Interviewer: The target is spermidine N(1)-acetyltransferase from Actinomycetes: MTPAGLTLVTPRLRMRPLRSADAERLHVHWNDPGVRRYLFDDEPVPTPLVLAIIERSDRDFAVHGYGLWTLTARGTATGELLGVSGLRRIDHGIELVCSVADRHRGEGLAVEACRAVLKYAFGTLGLDRVIAEIDAGNRESVRLAERLDMVRTRAEADATGLVRFEATAPWTGRDEAAIRRT

The starting minibinder is: SETDEEIAARLLKELAEHFAEERKEAIENSGKVSPEQHKANLEKLDRLNIKYAKFLIKVYLLGQ

In silico complex, binder last:
């Protein structure tokens, strides 16, 4: 049974599945230069593509129990879109995705969101493996994968310039005490 | 409730309409850029249209 409407909660974040009402906010977010650069190959993201991503996420939640979540702050400033994180199916498996608005980068929000997604993936869904395919030049995302205790599974970038990281069950987040302090 | 084929058809139509309007605007503004830049602008629009149409086909019609 797909947990439509599933909300994940972290110390600073409320994470809610994408909704059609988010289309305009997502369009702005995904066209932000810092976000678009690696996530969309620095190419314009037209509204029909945003709608397609939302509808795919709805289908993924219904069929697989995972999809994409909006990230918003817990508290009185609710509503501002801080980013997106979640899981999507690709040719090689299930991929972790994450983007945080440029003005909120460097605050550890991506790590916090992605840990919640991974705990859900391995604990609630019982997935065996989650991957991340990252442009080798995207140093922030490479560091993120490392902070998530994902393991690089290929010594060098492939022909498209991508490196691959994997997290496998059981995934426990070996640095939980250090994460709690930060 | 829409089938995957119905969703794909609707979104492909919306995508085609989006790029037709972008292409129309590029043609209307062709005098504001060099001929080389105009050609490059149209080629970029056509490439993105194909790229995103392939994405929709892959996701909704091929189950990926």
């Amino acid at each position: 049974m797909t947990p439509a409407g599933l909300t994940l909660v972290t110390p600073r974040l409320r994470m809610r599945p994408l909704r059609s009402a988010d289309a305009e906010r997502l369009h702005v977010h995904w066209n932000d230069p810092g976000v678009r650069r690696y996530l969309f190959d620095d190419e314009p993201v037209p509204t029909p593509l945003v709608l397609a991503i939302i509808e795919r996420s709805d289908r993924d939640f219904a069929v697989h129990g995972y999809g994409l979540w909006t990230l918003t702050a817990r508290g009185t400033a609710t509503g501002e879109l801080l980013g997106v994180s979640g899981l999507r199916r690709i040719d090689h498996g299930i991929e972790l995705v994450c983007s945080v608005a440029d003005r909120h980068r460097g605050e550890g929000l991506a790590v916090e969101a992605c840990r919640a997604v991974l705990k859900y993936a391995f604990g609630t869904l019982g997935l065996d493996r989650v991957i991340a395919e990252i442009d080798a030049g995207n140093r922030e995302s490479v560091r993120l994968a490392e902070r998530l205790d994902m393991v690089r599974t290929r010594a060098e970038a492939d022909a498209t310039g991508l490196v691959r990281f994997e997290a496998t069950a059981p995934w426990t987040g070996r640095d939980e005490a250090a994460i709690r302090r930060t | 409730s829409e089938t995957d084929e119905e969703i794909a058809a609707r979104l492909l139509k919306e995508l085609a309409e989006h790029f037709a309007e972008e292409r129309k605007e590029a043609i209307e503004n062709s005098g504001k850029v060099s001929p080389e830049q105009h050609k490059a602008n149209l080629e970029k629009l056509d490439r993105l249209n194909i790229k995103y149409a392939k994405f929709l086909i892959k996701v909704y019609l091929l189950g990926q």

Designer: Every structure here is modelled, and every effect on binding is predicted from those models rather than measured.

Interviewer: What does L15Y do to the binder?

Designer: It is predicted to be damaging, so the start remains the parent sequence. L15, in the binder's first helix, rests against target P48. With tyrosine the binder cannot be placed reliably, perhaps because the ring needs more room.

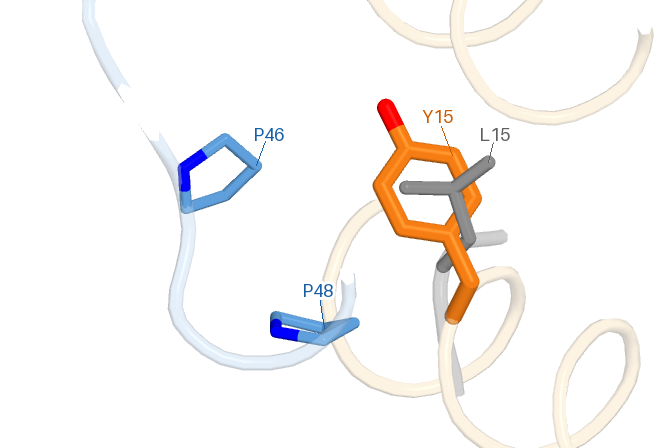
L15Y near target P46 and P48, with the old side chain gray, the new one orange and target residues blue. Throughout, dashed lines are the polar contacts of just the one model drawn; a bond that most other predictions lack is treated as absent in the text.

Interviewer: What about R47Y+L56I?

Designer: This design is predicted to be strongly advantageous and becomes the parent sequence. In the second helix, Y47 gives up arginine's salt bridge to target E43. Where L56 only grazes target A52, I56 sits against target P48. Binder L11 trades target A52 for L51, while binder K44 and F55 gain target E43 and A52, respectively. Better nonpolar fit may explain the gain, but neither change can be credited alone.

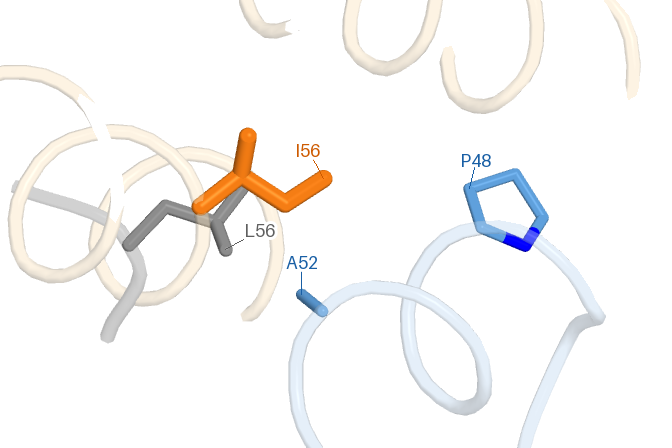
L56I beside target P48 and A52.

Interviewer: And L15F+L48N?

Designer: The pair is predicted to be severely damaging and is dropped. In the parent sequence, L15 covers target P48 and L48 meets target E43; the variant has no dependable placement. Crowding at 15 or lost nonpolar surface at 48 could be responsible.

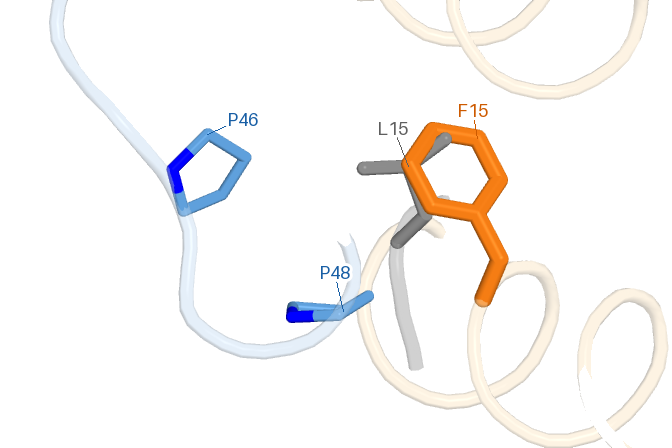
L15F beside target P46 and P48.

Interviewer: How does Y47M+Y60S fare?

Designer: It is predicted to be damaging, so the parent sequence stands. M47 just brushes target E43, where Y47 has no lasting contact. Y60 lies against A52 and E55 on the target's helix, and serine loses both, probably because it is too short.

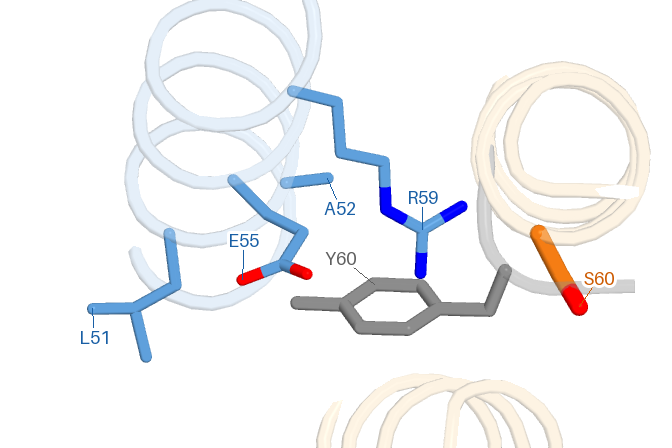
Y60S with target L51, A52, E55 and R59.

Interviewer: What happens with H18Y?

Designer: This change is predicted to be advantageous and joins the parent sequence. Both rings lie against target P46, so the contacts alone don't explain the gain. Aromatic faces pair well with proline, and tyrosine may cover this loop residue more fully.

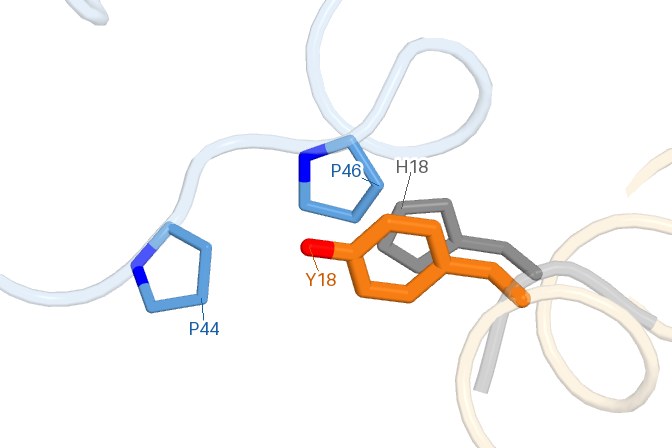
H18Y beside target P44 and P46.

Interviewer: And K51V+G63W?

Designer: Together they are predicted to be damaging, and neither is kept. Valine removes the salt bridge from binder K51 to target E43. Near the binder's end, G63 only skims target R59, whereas W63 meets target I90 and D91 and makes a backbone hydrogen bond to R89. The binder shifts, and its L11 leaves target P48 and L51. The new contacts apparently don't repay those losses.

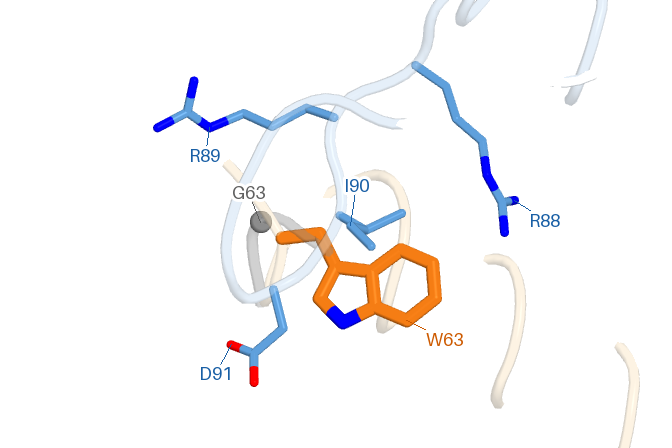
G63W near target R89, I90 and D91, with the old binder overlaid on the new pose.

Interviewer: What about L15F+K51E?

Designer: This design is predicted to be severely damaging and is set aside. L15's contact with target P48 and K51's bridge to target E43 give way to an uncertain placement. Glutamate may repel E43, and a ring at 15 may again be too bulky.

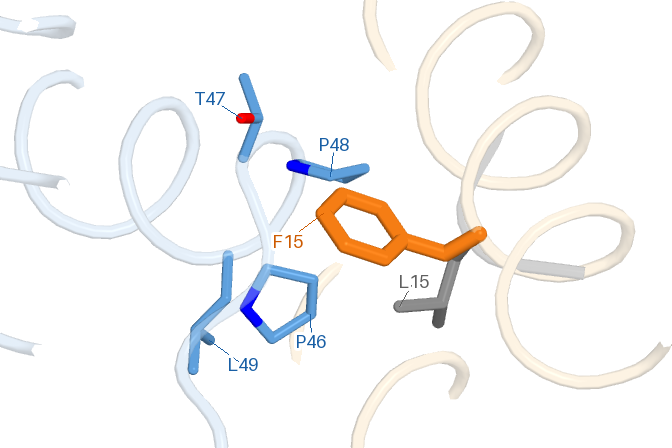
L15F near target P46, P48 and L49, with the variant overlaid on the earlier pose.

Interviewer: What does F55I do?

Designer: It is predicted to be damaging, so F55 stays. The ring spreads from the binder's second helix across target L49, A52, I53 and R56, while isoleucine reaches only L49. Being hydrophobic seems insufficient here without breadth.

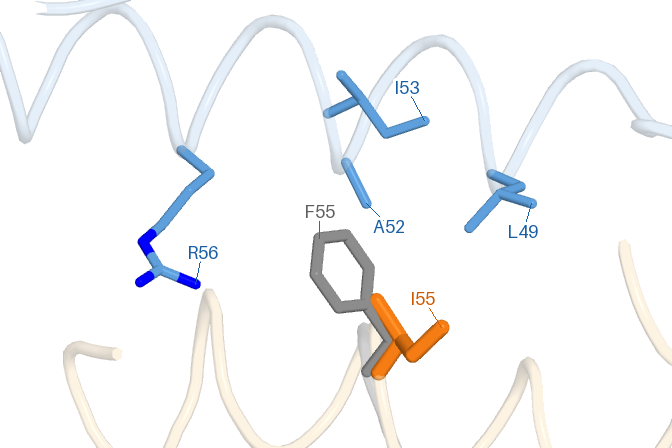
F55I with target L49, A52, I53 and R56.

Interviewer: And L15I?

Designer: That is predicted to be tolerated, with no real gain, so L15 remains. Isoleucine keeps the contact with target P48, although binder I56 loses its own. Position 15 appears to suit a leucine-sized aliphatic side chain better than a ring.

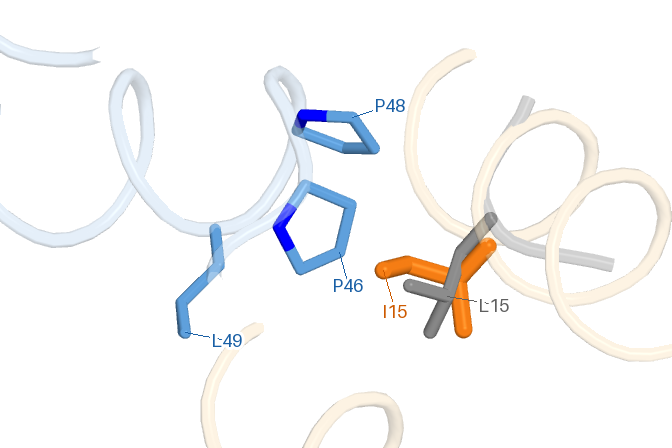
L15I with target P46, P48 and L49.

Interviewer: How about L11V+V59E?

Designer: The combination is predicted to be severely damaging and is discarded. Shortening binder L11 exchanges target P48 and L51 for A52. V59 lies along target E55 and R56, with a backbone hydrogen bond to target R59; E59 instead makes one to R56 and forms a salt bridge with target R88. The binder shifts, and its K51 loses target E43. Either the smaller side chain or the new charge could be displacing it.

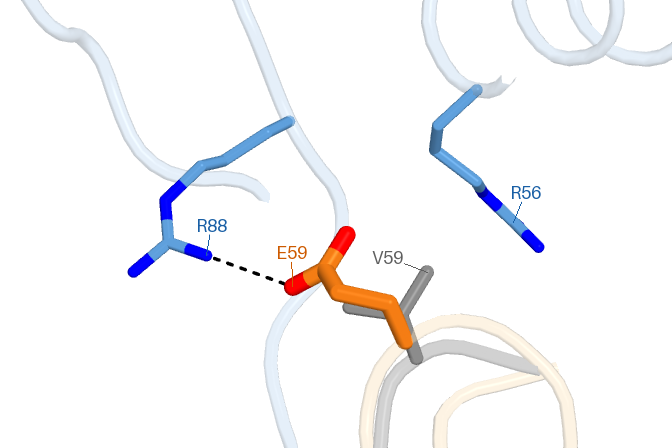
V59E near target R56 and R88, with the old binder overlaid on the new pose.

Interviewer: What comes of E22R+K54I?

Designer: The pair is predicted to be advantageous, and both enter the parent sequence. Neither position touches the target consistently, before or after, so the contacts offer no explanation. An effect on the binder's own helices or charge is possible.

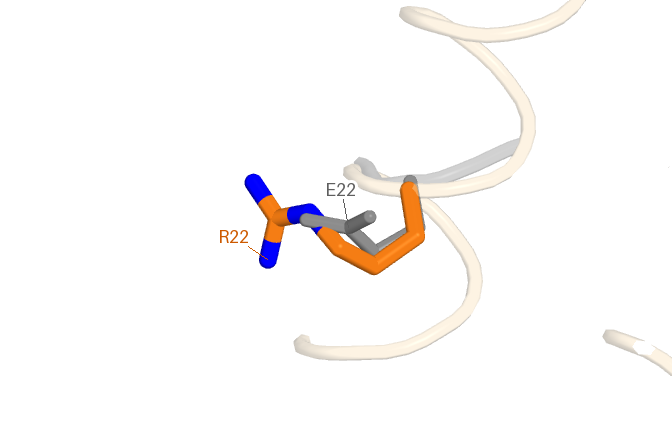
E22R, with no target residue close enough to be drawn.

Interviewer: And L48G+V59R?

Designer: These are predicted to be severely damaging, leaving the parent sequence as it is. Glycine loses L48's contacts with target E43 and P44, and may loosen the second helix. Binder position 59 leaves target E55, R56 and R59 for a salt bridge with target D41, and the binder sits in a different pose. The two effects cannot be separated.

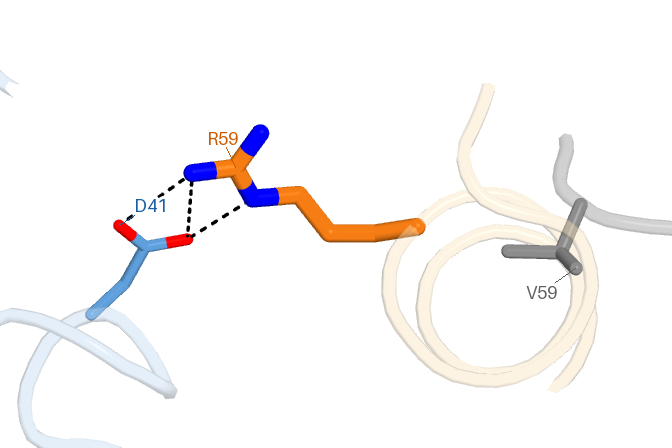
V59R near target D41, with the old binder overlaid on the new pose.

Interviewer: What about D4N+N49F?

Designer: This design is predicted to be tolerated, about level with the parent sequence, and is not adopted. N4 loses aspartate's salt bridge to target R59, while binder position 49 has no stable target contact either way. That bridge looks dispensable, unless F49 compensates indirectly.

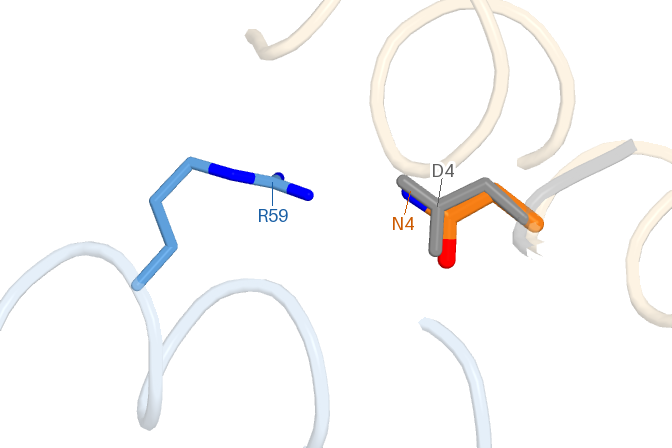
D4N beside target R59.

Interviewer: What does Y52T do?

Designer: It is predicted to be severely damaging, so Y52 is retained. From the second helix, tyrosine hydrogen-bonds to the backbone of target P44 and leans on target P46 and L49. Threonine touches target P48 and L49 but loses the loop, and binder K44 also loses target E43. Tyrosine's reach probably lets it hold the target's loop and helix at once.

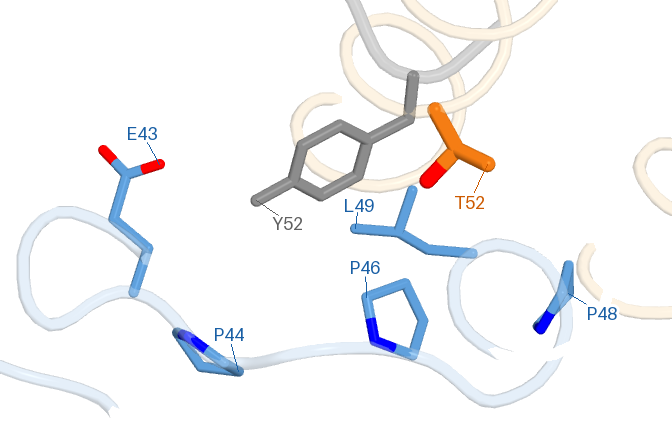
Y52T with target E43, P44, P46, P48 and L49.

Interviewer: And Y60K?

Designer: Lysine here is predicted to be severely damaging and is not kept. It loses the ring's contacts with target A52 and E55, forming no steady salt bridge in return, and binder I56 comes off target P48. As the serine design also suggests, this spot seems to need a broad side chain.

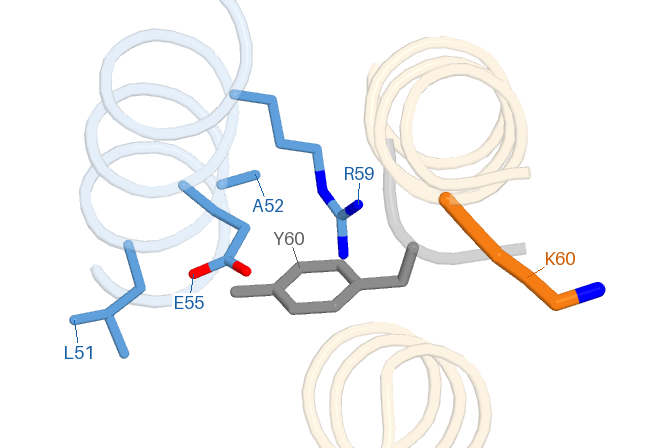
Y60K with target L51, A52, E55 and R59.

Interviewer: How does D4Y+F55Y fare?

Designer: It is predicted to be tolerated, making little difference, so the parent sequence stays. Y4 swaps the salt bridge with target R59 for a hydrogen bond and close contact with target E55. Y55 keeps target L49, A52 and I53 but loses R56. Keeping a ring appears to preserve most of F55's role.

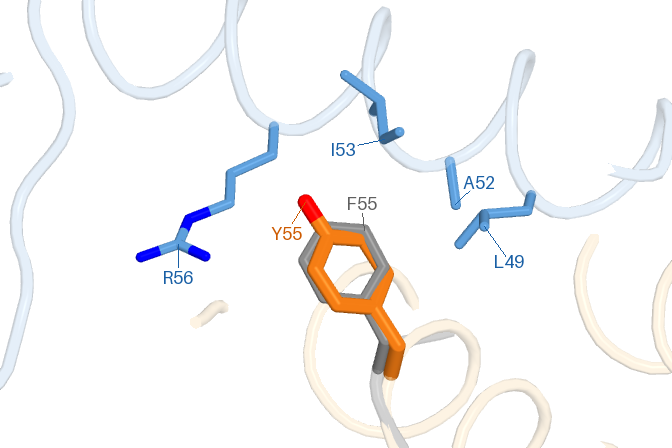
F55Y with target L49, A52, I53 and R56.

Interviewer: Which design is best overall?

Designer: The one carrying H18Y+E22R+R47Y+K54I+L56I, which has a confidently modelled interface and is predicted to be far better than the start: SETDEEIAARLLKELAEYFAERRKEAIENSGKVSPEQHKANLEKLDYLNIKYAIFIIKVYLLGQ

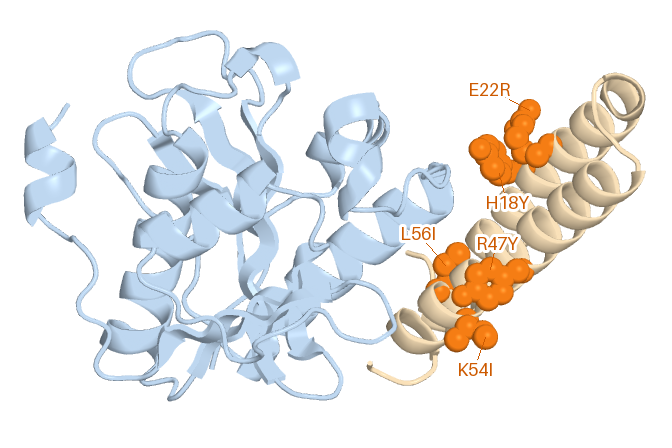
The final complex, with the target pale blue, the binder pale orange and side chains that differ from the start as orange spheres.

Interviewer: So what does this target want from a binder?

Designer: The predictions favor aromatic and aliphatic cover over the target's E43 to P46 loop and the helix that follows. The clearest support is for the binder's rings: Y52 reaching the target's P44 backbone, F55 spanning its helix, Y60 against its A52 and E55, and Y18 over its P46.

Around these, they favor leucine or isoleucine at binder position 15, facing target P48. Nonpolar L11, L48, I56 and V59 on the binder, and its positive K51 near target E43, also belong to the preferred interface, though their evidence comes from paired changes. Binder position 4 looks adaptable.

They argue against rings at 15, against replacing the rings at 52, 55 or 60 with small or flexible side chains and, less certainly, against charge at 59. Designs that gain new contacts while moving the binder out of its pose are predicted to fare worse.